# Fitting a nanobody to the β-sheet of an SRPBCC family protein

An exposed β-sheet sets greasy side chains beside hydroxyls, amides and charges, so a binder has to cover the former without leaving the latter buried and unpaired. That was the problem posed by this site on an SRPBCC family protein from *Levilactobacillus brevis*. All structures here were predicted, and every verdict on binding was computed from their interfaces rather than measured.

Target sequence: MTDQKLFINTVLIPADATRVHATLTNPQNLLKWVPEITAVDPETNVFVITRTRAAINQHEVLTVTSNATTVTYTSREGRLPYQLVFTIVGQASQTLLQETLFVPRNTGLPLTLLSPIAKHALKQNLEMLAILLRRPAMPD

Starting nanobody (VHH) sequence: EVQLVESGGGLVQPGRSLTLSCAASGFTHKDYVPGWYRQAPGKQRELVAAISEDVNLYADSVKGRFTISRDNAKNSIYLQMNSLRPEDTALYYCAAEDADKRIWYWGQGTQVTVSS

Backbone model:
Amino acid sequence: MTDQKLFINTVLIPADATRVHATLTNPQNLLKWVPEITAVDPETNVFVITRTRAAINQHEVLTVTSNATTVTYTSREGRLPYQLVFTIVGQASQTLLQETLFVPRNTGLPLTLLSPIAKHALKQNLEMLAILLRRPAMPD
Amino acid sequence: EVQLVESGGGLVQPGRSLTLSCAASGFTHKDYVPGWYRQAPGKQRELVAAISEDVNLYADSVKGRFTISRDNAKNSIYLQMNSLRPEDTALYYCAAEDADKRIWYWGQGTQVTVSS
């Protein structure tokens, strides 16, 4: 399976790396920082993601894998399958989060035209994540 | 065959400055997150600074004193260390992730000793 790297985004998050990692490994949190996602339905070993009608991947199946420094989203069954790799570089007070998007080579989509649009949209979502994590995780 | 080679370490008095350099080879793209890490005797390795396209990250203990920078034409990463303190004494490593291979690469380190 040959994938190509489409782009990289980064964001500085004022939260420790453990909190960033935990937030990313739970796809239910996508509802909190990805505005176009309208549902995250857990099934055996996967998550069914529903996005707004305007999205390329209105429906997709997401698998999450991770190690100590990365979290990877692998998406299948949408119009554009992808891998989104989060690299987490951090310490107690701040995290630098790198987001790398990989897609298959022969997608049938005009990736040269779509890539800058997707890069910008995903960057805005990362900025929402940074806003989400600036607030203390205080239970009500 | 990615290689990271640090230089610029040494023995300096407190309050003085040093510049560390990291020469990178074997990377085919500028799409990695390089950083400086350090390990003092008997302590765990800790992040000192990391640099990306948009933003830089610093350990709280060095913020305001250290500056990370990058020269993409020379494929090099630098750490300017000002107002050095004895607690900055450590072996300093350059590191980077190759996102395509999902592998972290480490240099061999350069020693910085701050002592009167």
């Amino acid at each position: 399976m040959t994938d190509q790297k489409l782009f990289i985004n980064t964001v500085l998050i004022p939260a420790d790396a453990t909190r960033v990692h935990a937030t990313l490994t739970n796809p239910q949190n996508l509802l909190k920082w990805v505005p176009e996602i309208t549902a995250v339905d857990p099934e055996t070993n996967v998550f069914v993601i529903t996005r707004t009608r305007a999205a390329i991947n209105q429906h997709e199946v997401l698998t999450v894998t991770s190690n100590a420094t990365t979290v990877t989203y692998t998406s299948r069954e949408g119009r554009l399958p992808y891998q989104l790799v989060f690299t987490i570089v951090g310490q107690a007070s701040q995290t630098l989060l790198q987001e790398t998007l990989f897609v298959p080579r022969n997608t049938g989509l005009p990736l040269t035209l779509l890539s800058p649009i997707a890069k910008h949209a995903l960057k805005q979502n990362l900025e929402m994540l940074a806003i989400l994590l600036r607030r203390p995780a205080m239970p009500d | 065959e990615v290689q990271l080679v640090e230089s610029g370490g040494g023995l300096v008095q407190p309050g003085r400055s040093l510049t560390l350099s990291c020469a990178a080879s074997g990377f085919t793209h500028k799409d990695y997150v390089p950083g400086w890490y350090r390990q003092a005797p008997g302590k765990q390795r800790e992040l000192v600074a990391a640099i990306s396209e948009d933003v830089n990250l610093y350990a709280d203990s060095v913020k305001g004193r250290f500056t990370i920078s990058r020269d993409n034409a020379k494929n090099s990463i630098y750490l300017q260390m000002n107002s050095l303190r004895p607690e900055d004494t450590a072996l300093y490593y350059c590191a980077a992730e190759d996102a395509d291979k999902r592998i972290w690469y480490w240099g061999q380190g350069t020693q910085v000793t701050v002592s009167s």

Each round compared a variant with the parent sequence, meaning the best design up to that point. Numbering runs sequentially along each chain and follows no antibody scheme.

## Round 1: Arg102→Met

Arg102→Met was tried in CDR3; predicted binding to the target dropped. The arginine had formed a hydrogen bond with target Gln83, which methionine's nonpolar side chain cannot donate. Losing it may have mattered, but the variant could not be placed reliably on the target, so its contacts were unknown. Arginine stayed.

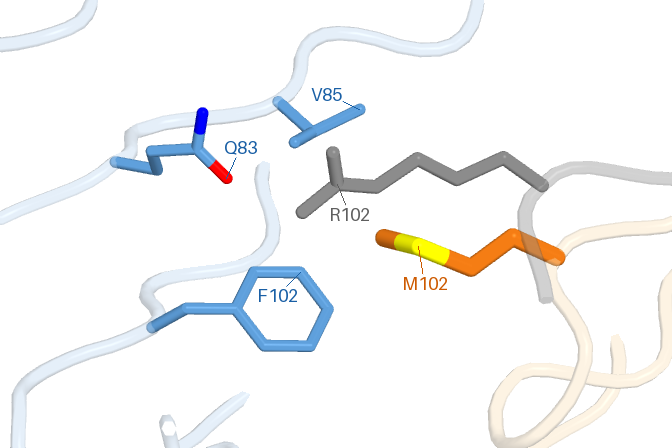
Arg102→Met laid onto the parent's pose, with the old side chain gray, the new one orange, and target Gln83, Val85 and Phe102 blue. Here and below, any dashes link polar atoms that lie close in one sampled model; the discussion ignores those that don't recur across predictions.

## Round 2: Ser52→Asp

Here Ser52→Asp, in CDR2, lowered predicted binding. The serine had hydrogen-bonded to target Thr10 while resting against both Thr10 and Leu96. No trustworthy pose emerged for the variant, though a larger, charged group would plausibly be costly beside a leucine. The replacement was dropped.

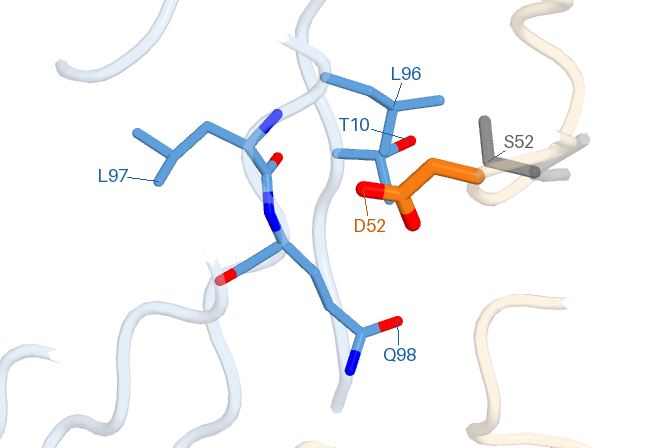
Ser52→Asp laid onto the parent's pose, with target Thr10, Leu96 and Gln98.

## Round 3: Ser52→Glu

The Ser52→Glu variant was predicted to engage the target less strongly than the parent sequence did. Glutamate carries its charge farther from the backbone than aspartate, yet the binding geometry was again uncertain. Extra reach apparently did not make up for serine's fit against target Thr10 and Leu96, and serine remained.

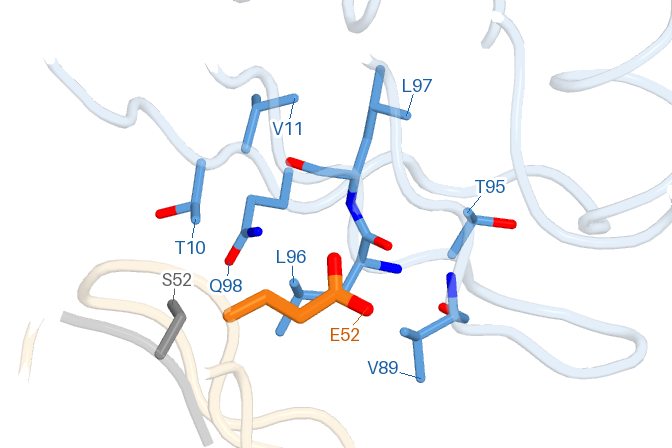
Ser52→Glu superimposed on the parent's pose, with target residues including Thr10, Val89, Leu96 and Gln98.

## Round 4: Arg102→Trp

The Arg102→Trp variant, built from the parent sequence, was the weaker binder in the prediction and was set aside. It had no dependable pose to inspect. A rigid indole may be a poor substitute for the flexible chain and polar tip that had reached target Gln83.

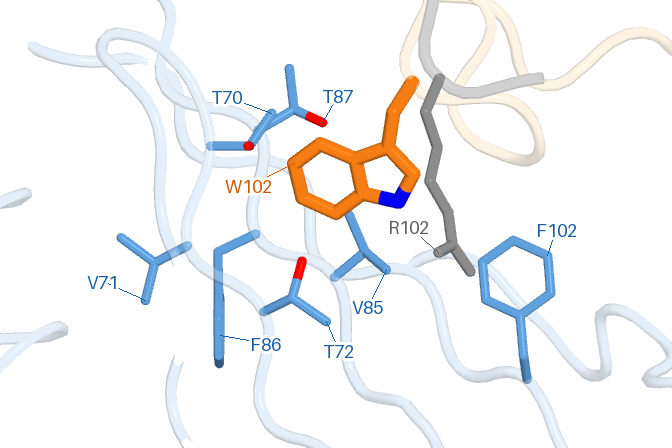
Arg102→Trp laid onto the parent's pose, with target residues including Thr72, Val85, Thr87 and Phe102.

## Round 5: Ser52→Thr

Ser52→Thr was tried next; modelled binding fell. Threonine keeps a hydroxyl like the one that bonded to target Thr10 and adds only a methyl branch, yet this complex too was unresolved. Charge therefore could not explain all the losses at this position, and limited room seemed a likelier common cause. The parent sequence stood.

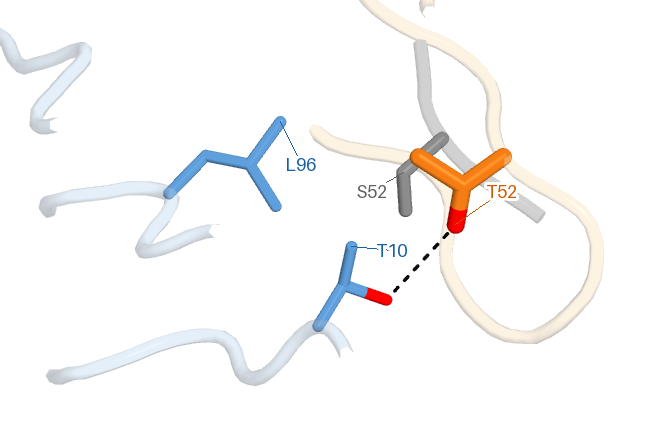
Ser52→Thr with target Thr10 and Leu96.

## Round 6: Glu97→Asn + Asp100→Tyr

Here Glu97→Asn + Asp100→Tyr, both in CDR3, raised predicted binding greatly. Asn97 kept the hydrogen bond and packing that glutamate had made with target Thr87. Position 100 gave up a salt bridge to target Lys5 and instead laid its tyrosine against target Phe102.

Elsewhere, binder Arg102 and Trp104 gained hydrogen bonds to target Thr72 and Thr69, respectively, while binder Asp31 lost touch with target Ile8, and binder Val33 with target Leu96. Shedding negative charge and covering a phenyl ring could both have helped, but neither replacement was tested alone. Both entered the parent sequence.

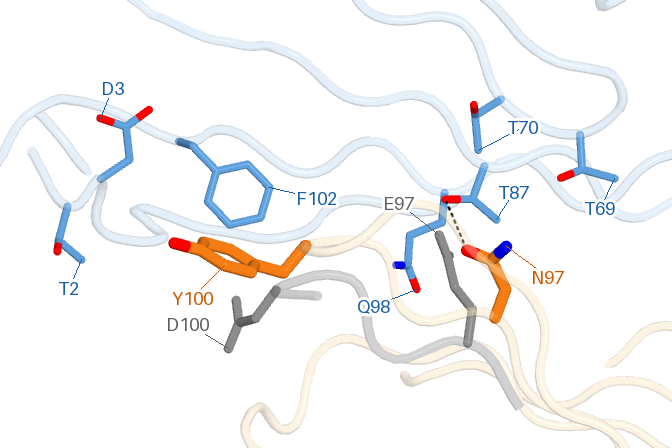
Glu97→Asn + Asp100→Tyr with target residues including Asp3, Thr69, Thr87 and Phe102.

## Round 7: Ala99→Tyr

The Ala99→Tyr variant engaged the target less strongly in the model than the new parent sequence did. This CDR3 alanine had rested on target Thr100, and tyrosine spread farther, onto target Lys5, Ile8 and Phe102. However, hydrogen bonds from binder Asn97 to target Thr87 and from binder Arg102 to target Thr72 disappeared. The ring probably won its packing by displacing the loop, and alanine was kept.

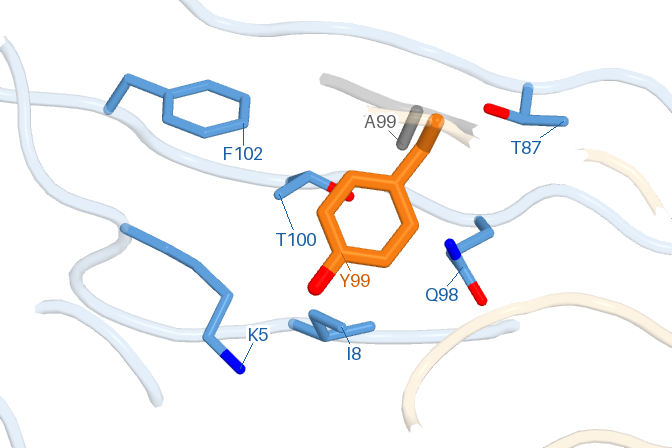
Ala99→Tyr with target Lys5, Ile8, Thr87, Thr100 and Phe102.

## Round 8: Asn56→Thr

Built from the parent sequence, the Asn56→Thr variant was predicted to be much the stronger binder. Its direct contacts hardly explained this: the CDR2 asparagine had grazed target Leu12, and threonine only brushed Leu12 and Leu96.

Its neighbours changed more. Binder Ser52 gained a hydrogen bond to target Gln98, and binder Glu53 settled against target Ile8 and Asn9. Binder Asp54 lost its hydrogen bond to target Thr10 and its salt bridge to target Lys123. The β-branched threonine may have favored a loop shape better matched to the sheet. It was carried forward.

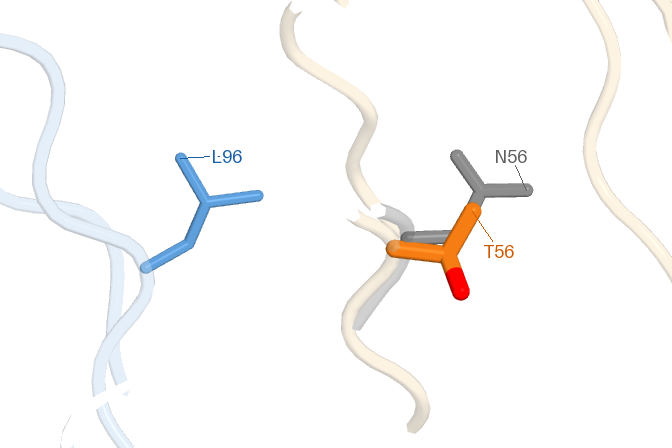
Asn56→Thr with target Leu96.

## Round 9: Tyr100→Lys

Tyr100→Lys was tried; computed binding held steady. Lysine lay against target Phe102 as tyrosine had, presumably through its methylene chain, while binder Leu57 lost contact with target Gly90. An aromatic ring thus seemed unnecessary at this CDR3 position, although tyrosine stayed in the parent sequence.

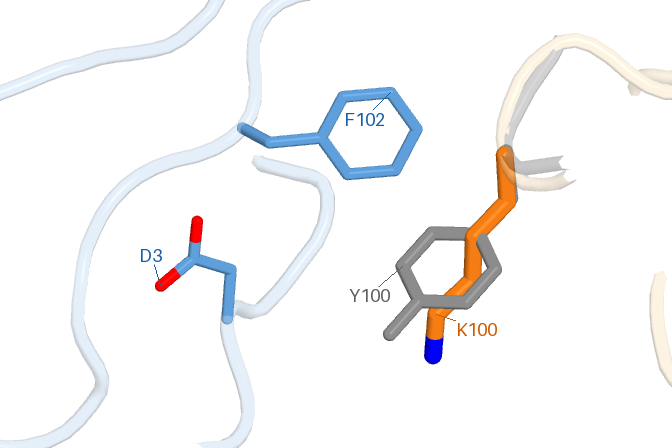
Tyr100→Lys with target Asp3 and Phe102.

## Round 10: Leu57→Asn

Here Leu57→Asn, in CDR2, kept predicted binding about level. Leucine had covered target Leu12, Val89, Gly90, Gln94 and Leu96. Asparagine still met Leu12, Gln94 and Leu96, and its amide hydrogen-bonded to the target backbone at Val89 and Gln94.

Packing also shifted elsewhere: for example, binder Ala50 reached target Val89, while binder Val33 left target Thr87. The gains appeared to balance the losses, and leucine was retained.

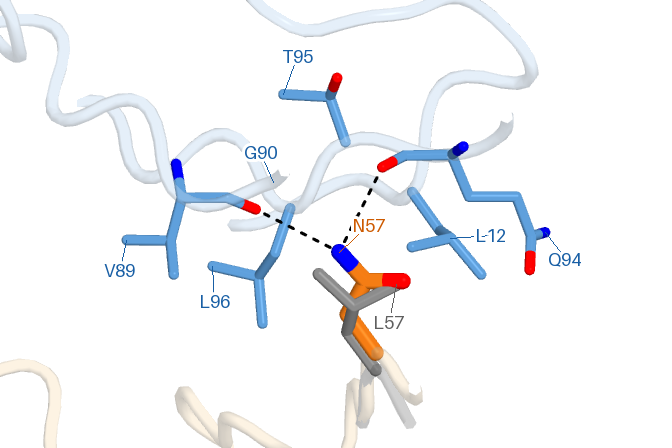
Leu57→Asn with target Leu12, Val89, Gly90, Gln94 and Leu96.

## Round 11: Ala59→His

The Ala59→His variant was expected to engage the target about as strongly as the parent sequence did. The CDR2 alanine had scarcely reached target Gln91, whereas histidine pressed against it, joined by binder Leu57. The backbone hydrogen bond from binder Tyr58 to that glutamine was lost, however. The trade looked even and was not adopted.

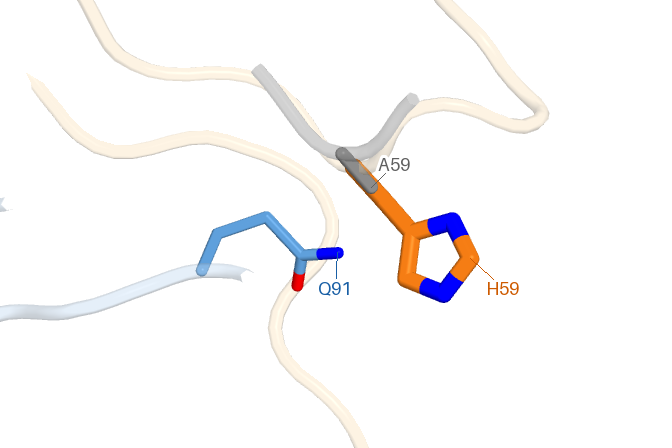
Ala59→His with target Gln91.

## Round 12: Lys30→Ser + Val55→Ile

The Lys30→Ser + Val55→Ile variant, built from the parent sequence, was predicted to bind neither more nor less strongly. In CDR1, position 30 only skimmed target Lys5 with either side chain. In CDR2, valine had touched target Thr10, Leu12 and Leu96, while the larger isoleucine kept only Thr10. Either that loss mattered little or the replacements offset each other. Neither was kept.

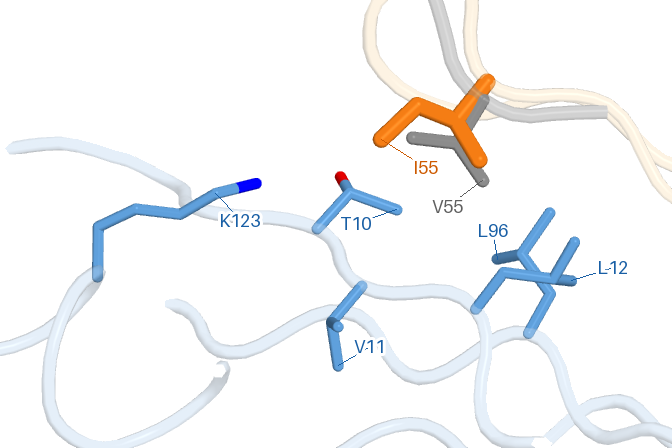
Val55→Ile with target residues including Thr10, Leu12 and Leu96.

## Round 13: Ile51→Phe

Ile51→Phe was tried in CDR2; modelled binding stayed about the same. Both residues made only glancing contact with target Leu96, so the ring apparently had little to grip. Binder Leu57 gained packing and binder Asp60 a hydrogen bond with target Gln91. Meanwhile, binder Asp31 lost its packing against target Lys5, and binder Arg102 its backbone hydrogen bond to target Asn67. Isoleucine remained.

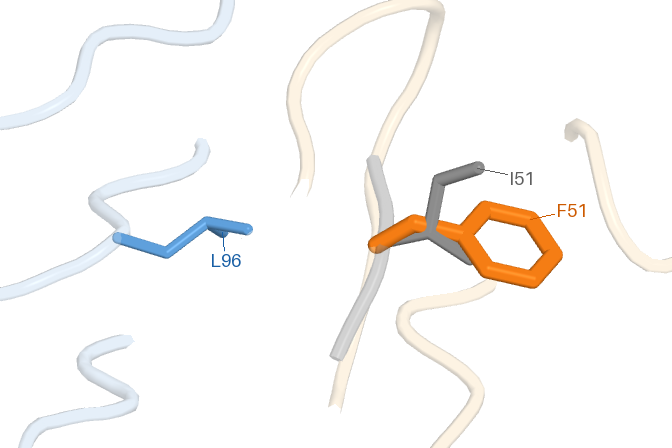
Ile51→Phe with target Leu96.

## Round 14: Ser52→Leu

Here Ser52→Leu lowered predicted binding sharply. Leucine touched target Thr10 and Gln98 but lacked serine's hydrogen bonds to them and its contact with target Leu96. Binder Val33 also came away from target Thr87, and binder Glu53 from target Ile8 and Asn9. Together with the aspartate, glutamate and threonine variants, this suggested a tight space suited to a small, unbranched side chain bearing a hydroxyl. Serine stayed.

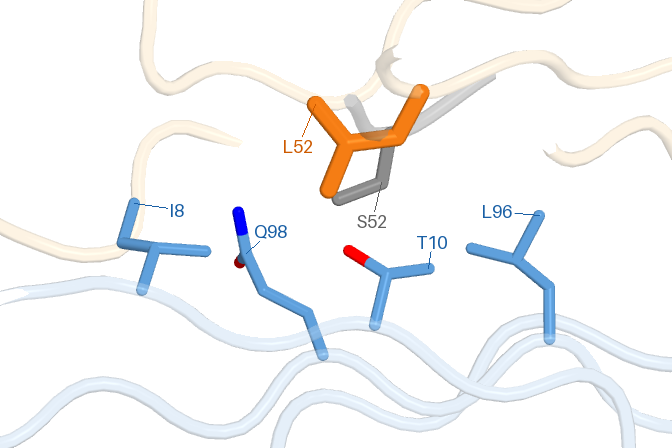
Ser52→Leu with target Ile8, Thr10, Leu96 and Gln98.

## Round 15: Pro34→Met

The Pro34→Met variant was predicted to engage the target more strongly than the parent sequence did. Neither residue at this CDR1 position made lasting contact with the target, so the effect was presumably indirect. Replacing proline frees the backbone and restores an amide hydrogen, which may have helped neighbouring binder Val33 regain target Leu96.

Binder Leu57 and Ala59 also closed onto target Gln91, as binder Tyr58 lost its backbone hydrogen bond there. Packing lapsed between binder Glu53 and target Asn9, and between binder Trp104 and target Thr69. Methionine was carried forward.

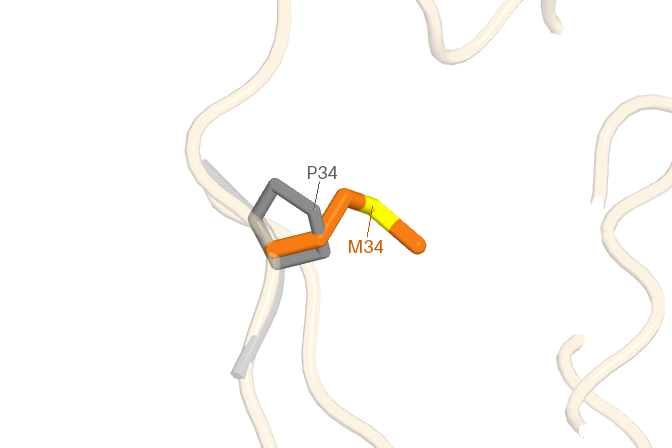
Pro34→Met, with no target residue close enough to be drawn.

## The resulting design

The best design carried Pro34→Met + Asn56→Thr + Glu97→Asn + Asp100→Tyr. Its predicted binding was far better than that of the start, and its interface was modelled with confidence.

Final sequence: EVQLVESGGGLVQPGRSLTLSCAASGFTHKDYVMGWYRQAPGKQRELVAAISEDVTLYADSVKGRFTISRDNAKNSIYLQMNSLRPEDTALYYCAANDAYKRIWYWGQGTQVTVSS

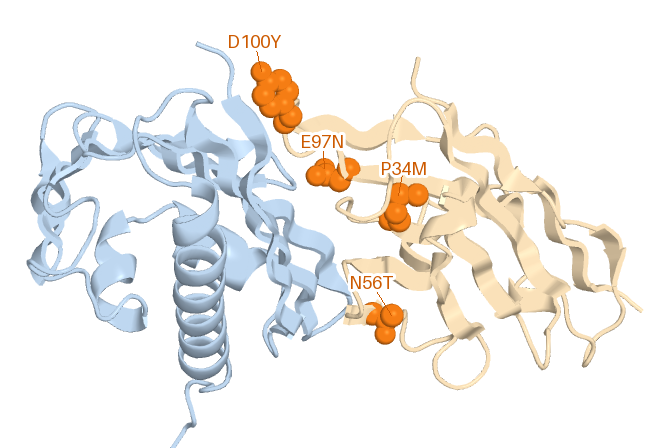
The whole final complex, with the target pale blue, the binder pale orange and the side chains that differ from the start as orange spheres.

## What this target wants from a binder

In the binder's CDR2, the predictions favored a small serine at 52, bonded to target Thr10 and Gln98. Nearby, binder Glu53 formed a salt bridge with target Lys119, while binder Val55 and Leu57 covered target Leu12 and Leu96. An asparagine that bonded to the target backbone served about equally at 57. Binder Thr56 and Met34 were favored despite little or no direct contact, probably for how they positioned their neighbours, including Val33 against the sheet.

In CDR3, the predictions favored Asn97, bonded to target Thr87, together with a side chain at 100 able to lie against target Phe102, whether tyrosine or lysine. They also favored a small alanine at 99 and a long, polar arginine at 102, which reached target Thr72 and Gln83.

They disfavored larger side chains at binder position 52, a bulky ring at 99 and hydrophobic substitutes for the arginine at 102. On this sheet, added bulk at the interface was no assurance of better predicted binding, especially when it cost existing hydrogen bonds.